# Side-chain changes in a nanobody against a DUF3284 domain-containing protein

Target, a DUF3284 domain-containing protein: MKYTYKMKASQEAVYQALMREQLHYFQQFIPGLKKLRPRVEINKKLQTKQSKKSVDTTIKVSEIKQPELYIQEADSSNGHIVQTFNIVKTGETCELVYSEDMYTIKGGAKRSYGLLTPLYKYSFNSACKKRGIYLDKVALERFTKSESKI

Starting nanobody, numbered sequentially along the chain: QVQLQESGGGLVQAGGSLRLSCATSTHLFELYDMAWFRQAPGKEREFVAVLSWDGDRTDYANSVKNRFTISRDNAKNTVYLQMNSLKPEDTAVYYCAADTFGPSPGLLIEFTNWGQGTQVTVSS

Structure prediction before any mutation:
């Protein structure tokens, strides 16, 4: 599944905002971590939106290509998910293209979202929109030069 | 970190009503999915209600549908739980929770920020 958010901030500012937020998240589990890099991983219990059951999940950074790409993967007994953050430059601004690809297991068959999870598609779009708004605000506030002129 | 503080708990007769409040410390409150959970003595913590950041989606545990209403006031950075037609089975510590912007996939919810809880006691 895929969602595109049109940013007001530049590609580099959005990249820096994304790395800041992801680093802060991983630092809760690895306090001494100074920079995200491929193969950094954490293990945690996550709950699904549709059930009250927790599932043991491994989250791993798979690829970083500044300023355009961040990939992470989640593994659990429920399957394997590849999360792709692609920051596409569009003149002075950019678009965040977020996608999730779900597999039965790591290296297994790809699963279809469209026919089996209509509620998931709606929830996916809502979650992607709020993340886009949040990252754009951080990018503009912390990683975009502003002019202090009257 | 978002800090969450519940209030409004107490003792109430069966059939009565209470409104819980949860104040938050973030200027980005309007972007948080907010939830209520509860834990009765000797039981696991259970989901009660969730309200999406944009207000378009709510969900409730079957045991509280049509009796409880979750709402939010973004100007006050506060989420509420209106509890009507209370039953002794609703007796629990009620917790406010907020989601994170972390790397969780869209089907996985991660509530990393929790309040201290407020006691609700429903007498028969």
């Amino acid at each position: 599944m895929k969602y595109t958010y049109k940013m007001k901030a530049s590609q580099e500012a959005v990249y820096q905002a994304l790395m800041r937020e992801q680093l802060h998240y991983f630092q809760q589990f690895i306090p001494g971590l100074k920079k995200l890099r491929p193969r950094v991983e954490i293990n945690k219990k996550l709950q699904t939106k549709q059930s009250k059951k927790s599932v043991d999940t491994t989250i791993k950074v798979s690829e970083i290509k500044q300023p355009e790409l961040y990939i992470q993967e989640a593994d659990s007994s429920n399957g394997h998910i590849v999360q792709t953050f692609n920051i596409v430059k569009t003149g002075e601004t950019c678009e965040l293209v977020y996608s999730e690809d779900m597999y039965t297991i790591k290296g297994g068959a790809k699963r279809s979202y469209g026919l089996l999870t209509p509620l998931y598609k709606y929830s996916f779009n809502s979650a992607c929109k709020k993340r886009g708004i949040y990252l754009d605000k951080v990018a503009l506030e912390r990683f975009t030069k502003s002019e202090s002129k009257i | 970190q978002v800090q969450l503080q519940e209030s409004g708990g107490g003792l109430v007769q069966a059939g009565g009503s209470l409104r819980l409040s949860c104040a938050t410390s973030t200027h980005l409150f309007e972007l948080y999915d907010m939830a209520w959970f509860r834990q009765a003595p000797g039981k696991e913590r259970e989901f009660v209600a969730v309200l999406s950041w944009d207000g378009d989606r709510t969900d409730y545990a079957n045991s509280v549908k049509n009796r409880f209403t979750i709402s939010r006031d973004n100007a006050k950075n506060t989420v509420y739980l209106q509890m009507n037609s209370l039953k002794p089975e609703d007796t629990a510590v009620y917790y406010c929770a907020a989601d994170t912007f972390g790397p969780s996939p869209g089907l996985l919810i991660e509530f990393t920020n929790w309040g201290q809880g407020t006691q609700v006691t429903v007498s028969s």

All structures and outcomes were computed predictions, with nothing measured in the laboratory.

## 1. G106E

Binder G106, in CDR3, hydrogen-bonded through its backbone to target K49 and E100. Compared with the starting design, G106E was predicted to preserve affinity, and it was not kept. The glutamate lay against target E100, F124 and A127 and formed a salt bridge with R131, but loss of the K49 bond may have offset these gains.

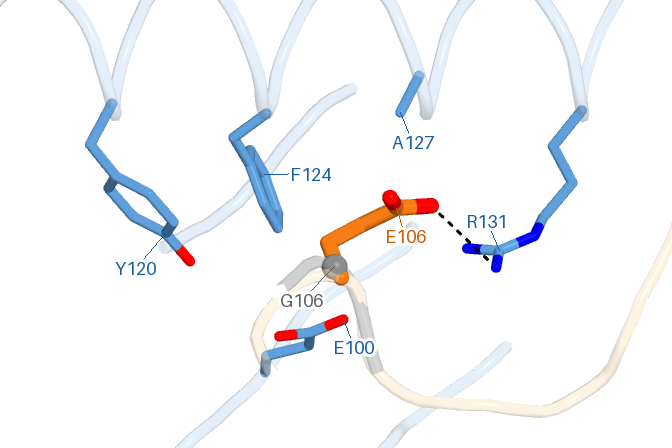
G106E, with the old residue in gray, the new in orange, and target E100, F124, A127 and R131 in blue. Dashes in these pictures mark polar contacts in a single prediction; the text counts only contacts that most of the models share.

## 2. L107I

Binder L107, in CDR3, paired backbone to backbone with target K49 and rested on Y120. Predicted binding showed a gain, and L107I became the running best. Isoleucine made the same contacts, while binder F101 newly met target E21, R131 and L135, so the benefit may have come from how the loop settled.

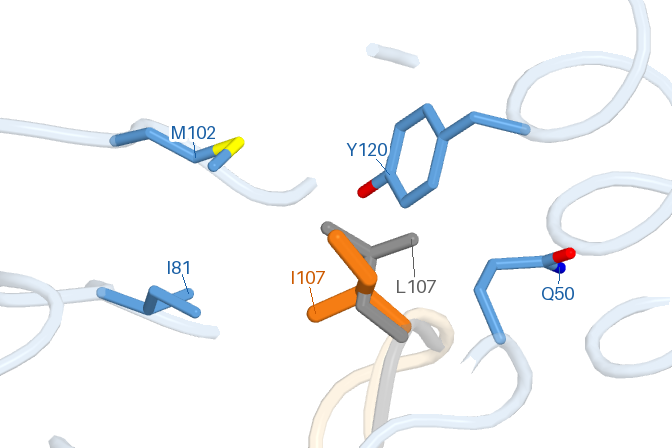
L107I beside target Q50, I81, M102 and Y120.

## 3. I107S

Serine replaced binder I107, which contacted target K49 and Y120. Modelled binding was on par with that of the running best, and isoleucine stayed. Serine retained both contacts and added a backbone hydrogen bond to target Y120, suggesting that a large hydrophobic side chain was dispensable here.

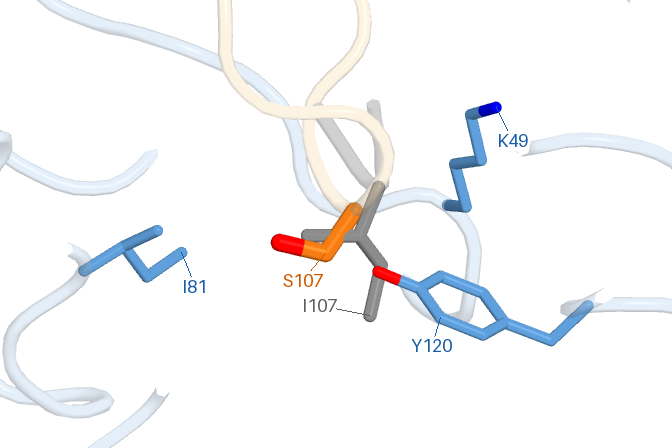
I107S with target K49, I81 and Y120.

## 4. S104I

The backbone of binder S104, in CDR3, hydrogen-bonded to target R131. Introducing S104I gave no shift in predicted binding, and it was set aside. Isoleucine exchanged that bond for packing against target L46, while binder F101 lost target E21 and R131, so gains and losses plausibly balanced.

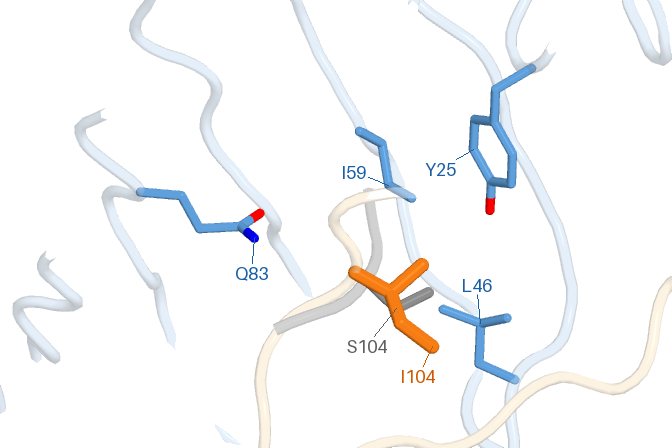
S104I near target Y25, L46, I59 and Q83.

## 5. P103L

Binder P103, in CDR3, lay against target Y25 and Q72, with backbone bonds to Q72 and Q83. With P103L, recognition of the target was expected to continue unaltered, and proline was retained. Leucine kept target Y25 and Q83 and touched Q22 in place of Q72, apparently an even trade.

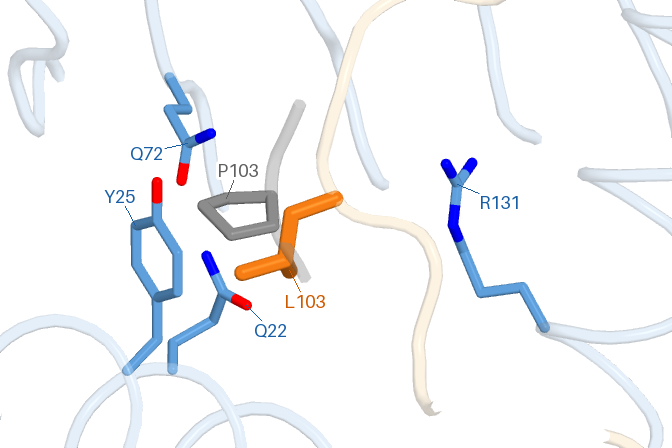
P103L among target Q22, Y25, Q72 and R131.

## 6. D99Y

Binder D99, in CDR3, made a backbone hydrogen bond to target K130. Compared with the running best, D99Y was predicted to reduce affinity and was dropped. Tyrosine only grazed target K130; its ring may have fitted poorly enough to draw the backbone away from the lysine.

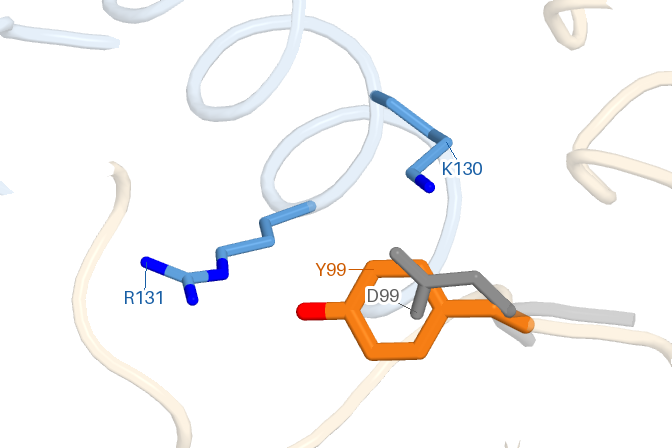
D99Y beside target K130 and R131.

## 7. S104L

This round put leucine in place of binder S104, whose backbone bonded to target R131. The computed result was parity with the running best, which stayed. Leucine met target Y25, L46 and I59, and the backbone bonded to Q83 instead. As with isoleucine, hydrophobic contact seemed merely to compensate for the serine arrangement.

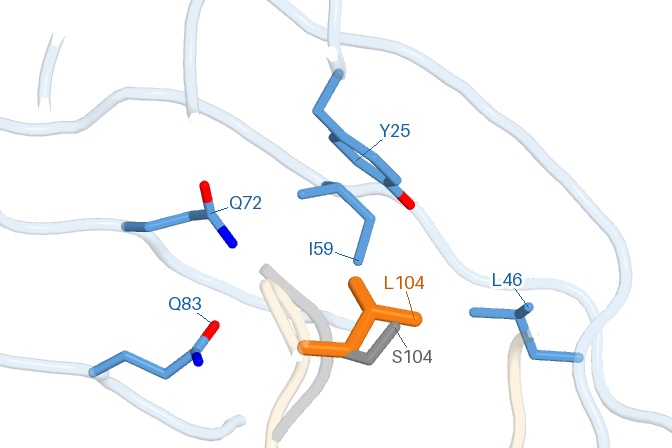
S104L with target Y25, L46, I59 and Q83.

## 8. D99I+T100I+L108Y

In the binder's CDR3, D99 bonded to target K130, T100 brushed that lysine, and L108 rested on target L46 and T48. The variant's predicted binding matched that of the running best, and it was not adopted. Binder I99 kept the backbone bond, I100 reached target Y134, and Y108 added target I81. The charge at position 99 thus appeared dispensable, although the other changes could have masked a cost.

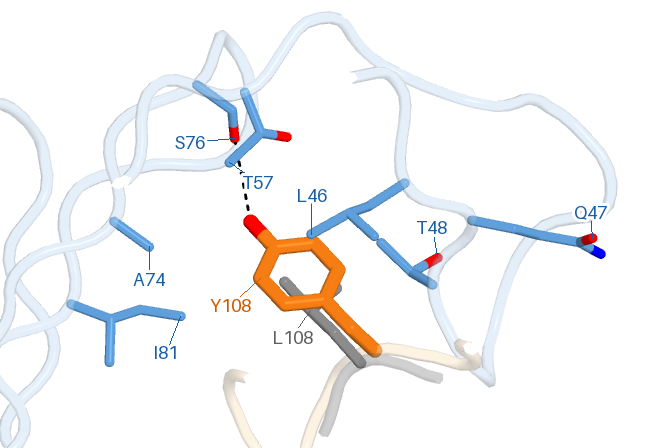
L108Y near target L46, T48 and I81.

## 9. L31M+Y32D+I109R

In CDR1, binder L31 lay on target I133 and Y134, and Y32 skimmed target K130. In CDR3, I109 paired with the backbone of target Q47 and leaned on K49. Together the changes brought no shift in modelled binding and were left behind. Binder M31 contacted target K130 and I133, D32 had no lasting partner, and R109 reproduced the isoleucine's contacts, which may explain the tolerance.

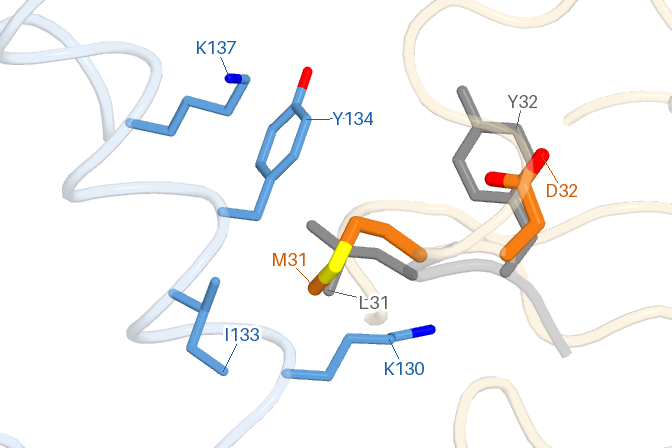
L31M+Y32D with target K130, I133, Y134 and K137.

## 10. L28E+G106R+I107M

Binder L28, in CDR1, touched target Y134 and K137; G106 bonded to target K49 and E100; and I107 contacted target K49 and Y120. With these changes, recognition was predicted to hold steady, and none was kept. Binder E28 formed a salt bridge with target K137, and M107 added target I81 and M102. Binder R106 reached target F124 and A127 but approached R131, where repulsion may have cancelled some benefit.

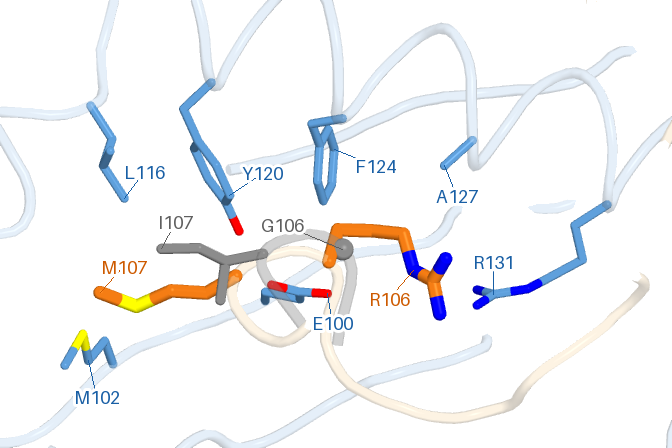
G106R+I107M among target E100, M102, Y120, F124 and R131.

## 11. E110K

Binder E110, in CDR3, formed a salt bridge with target K44, hydrogen-bonded to Y25 and lay against L46. E110K was predicted to reduce affinity sharply and was discarded. Lysine lost these interactions and made only glancing contact with target Q47 and K49. A positive charge was probably unsuited to a site beside target K44.

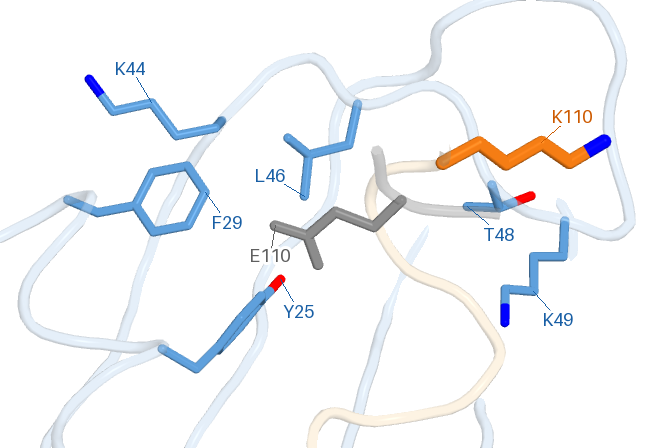
E110K near target Y25, K44, L46 and K49.

## 12. E110L

Uncharged leucine replaced binder E110, the partner of target Y25, K44 and L46. The computed result was a large loss in binding relative to the running best, so glutamate stayed. Leucine held only target L46. Avoiding repulsion was evidently insufficient, and the site seemed to need a carboxylate for the salt bridge and hydrogen bond.

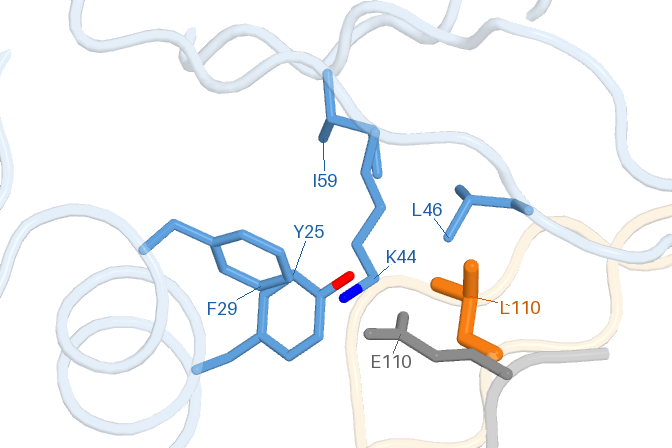
E110L beside target Y25, K44 and L46.

## 13. L31I

Binder L31, which sat on target I133 and Y134, was changed to its isomer. Predicted binding was far weaker than that of the running best, and leucine was retained. Isoleucine touched the same residues, so the contacts did not explain the loss. Branching close to the backbone may have strained CDR1, consistent with the earlier tolerance of methionine alongside other changes.

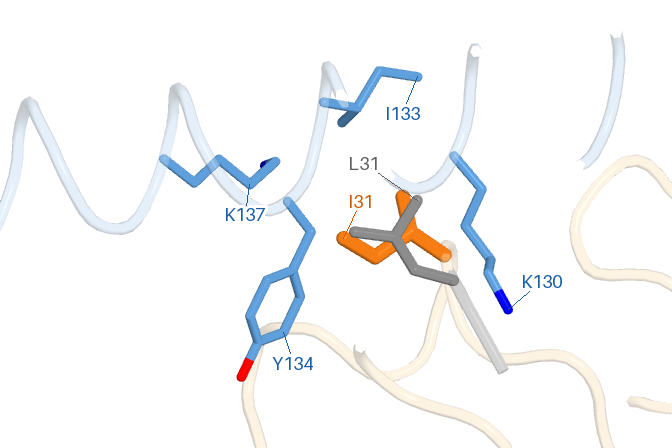
L31I with target K130, I133, Y134 and K137.

## 14. P105A

Binder P105, in CDR3, rested against target A74, I81 and Q83. Introducing P105A improved predicted binding, and the change joined L107I in the running best. Alanine lay instead against target Y98, F124 and R131, with backbone bonds to K49 and E100, and binder S104 also bonded to target E100. Removing the proline ring freed a backbone amide and probably let the loop reseat.

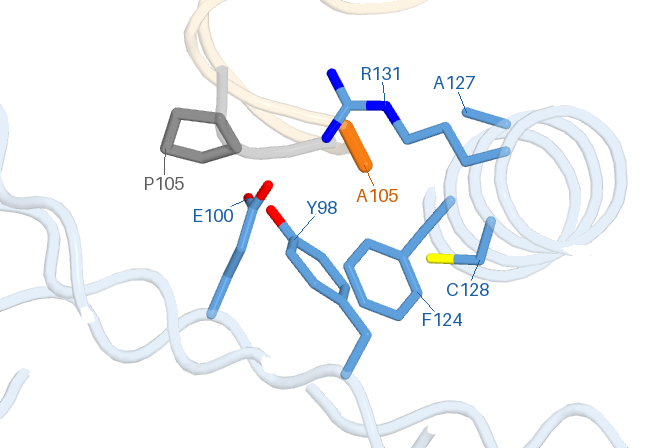
P105A with target Y98, E100, F124 and R131, the old binder laid onto the new pose.

## 15. G106F

Binder G106 now bonded through its backbone to target E100. With G106F, recognition was expected to deteriorate greatly, and glycine stayed. Phenylalanine scarcely reached target E100, and binder A105 lost target K49 and Y98. Glutamate and arginine had been tolerated next to P105, so the cause may have been the rigid ring, tighter space in the reseated loop, or both.

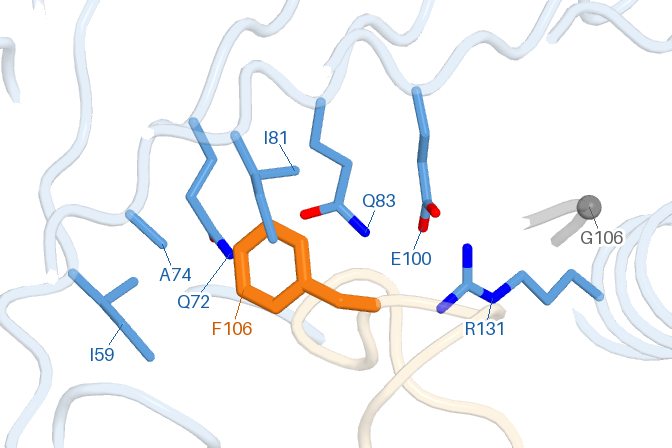
G106F with target I81, Q83, E100 and R131, the old binder laid onto the new pose.

## 16. L28I+R57E+F101H

Binder L28 touched target Y134 and K137, and R57, in CDR2, grazed target S123. Binder F101, in CDR3, nestled among target F85, R131, Y134 and L135. The combination was predicted to reduce affinity and was dropped. The pose shifted, with binder I28 keeping its partners, E57 meeting target Y122, and H101 holding only target Y134. A smaller, polar ring plausibly suited that largely hydrophobic pocket less well, but no change was tested alone.

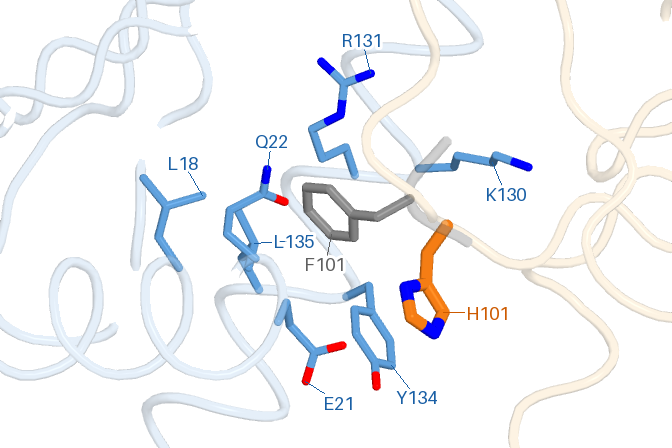
F101H near target E21, R131, Y134 and L135.

## 17. I109L

Binder I109 paired with the backbone of target Q47 and lay against T48 and K49. Modelled binding showed a loss relative to the running best, and I109L was not kept. The pose moved, leucine paired with target K49 instead, and binder D33 and D99 formed salt bridges with that lysine. The slipped backbone register probably cost more than those bridges supplied.

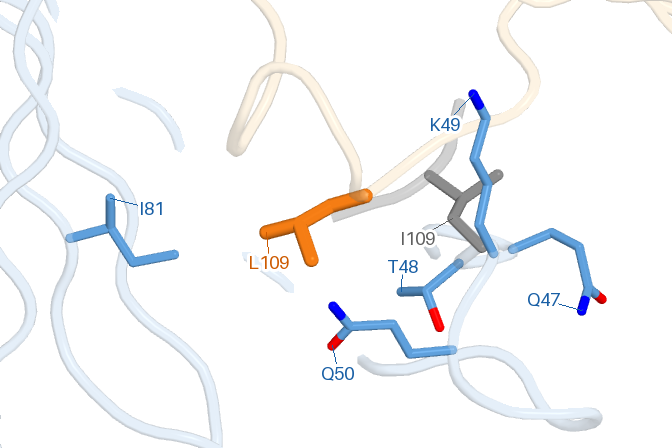
I109L beside target Q47, T48 and K49.

## 18. T100I+I109Y+E110D

Binder T100 touched target Y134, I109 paired with target Q47, and E110 engaged target Y25, K44 and L46. The variant's predicted binding was stronger than that of the running best, and all three changes were kept. Binder I100 contacted target K130 and Y134 and made a backbone bond to R131. Binder Y109 preserved the backbone pairing, and D110 retained the glutamate's interactions. Framework residues F37 and F47 also met target Q47 and K52, respectively. Broader packing may have helped, though no single change could be credited.

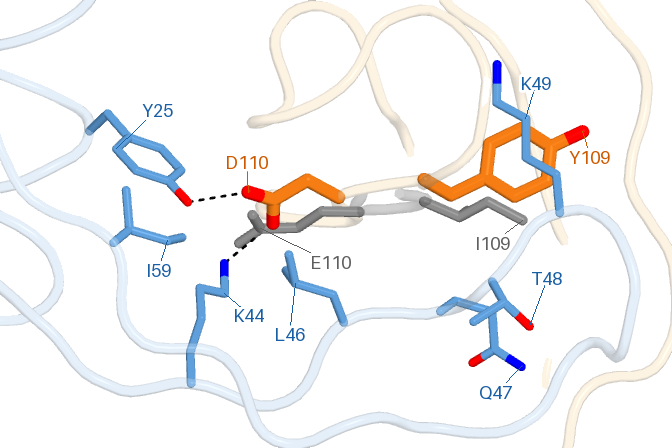
I109Y+E110D with target Y25, K44, L46, Q47 and K49.

## Final design and what the predictions favored

The overall best design carried T100I+P105A+L107I+I109Y+E110D and was predicted to bind far better than the starting nanobody, with a confidently modelled interface.

Final sequence: QVQLQESGGGLVQAGGSLRLSCATSTHLFELYDMAWFRQAPGKEREFVAVLSWDGDRTDYANSVKNRFTISRDNAKNTVYLQMNSLKPEDTAVYYCAADIFGPSAGILYDFTNWGQGTQVTVSS

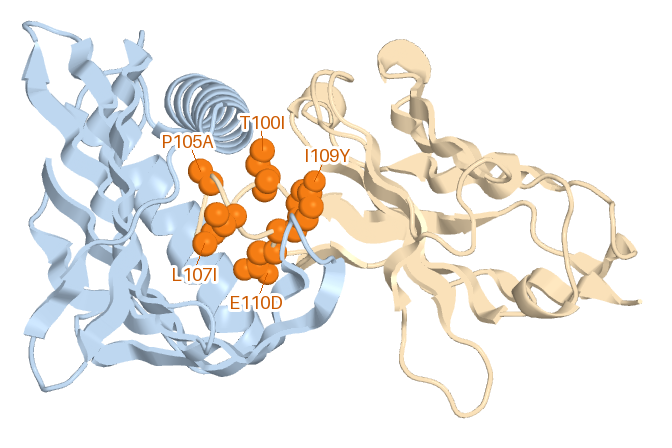
The final complex, with the target pale blue, the binder pale orange and the changed side chains as orange spheres.

The predictions favored an interface carried mainly by CDR3, with the backbones of binder positions 107 and 109 paired to target K49 and Q47. They called for an acidic side chain at 110 facing target K44 and Y25, and for small residues, alanine at 105 and glycine at 106, beside target E100. Hydrophobic I100 and F101, with L28 and L31 from CDR1, covered the target helix around Y134, while W53 of CDR2, never varied, lay on target K129, K130 and I133.

Binder positions 103 and 104 accepted larger aliphatic residues without predicted benefit, and isoleucine or serine served equally at 107. The predictions weighed most heavily against lysine or leucine at 110, isoleucine at 31 and phenylalanine at 106. They also disfavored tyrosine at 99, leucine at 107 or 109 and, less certainly, histidine at 101.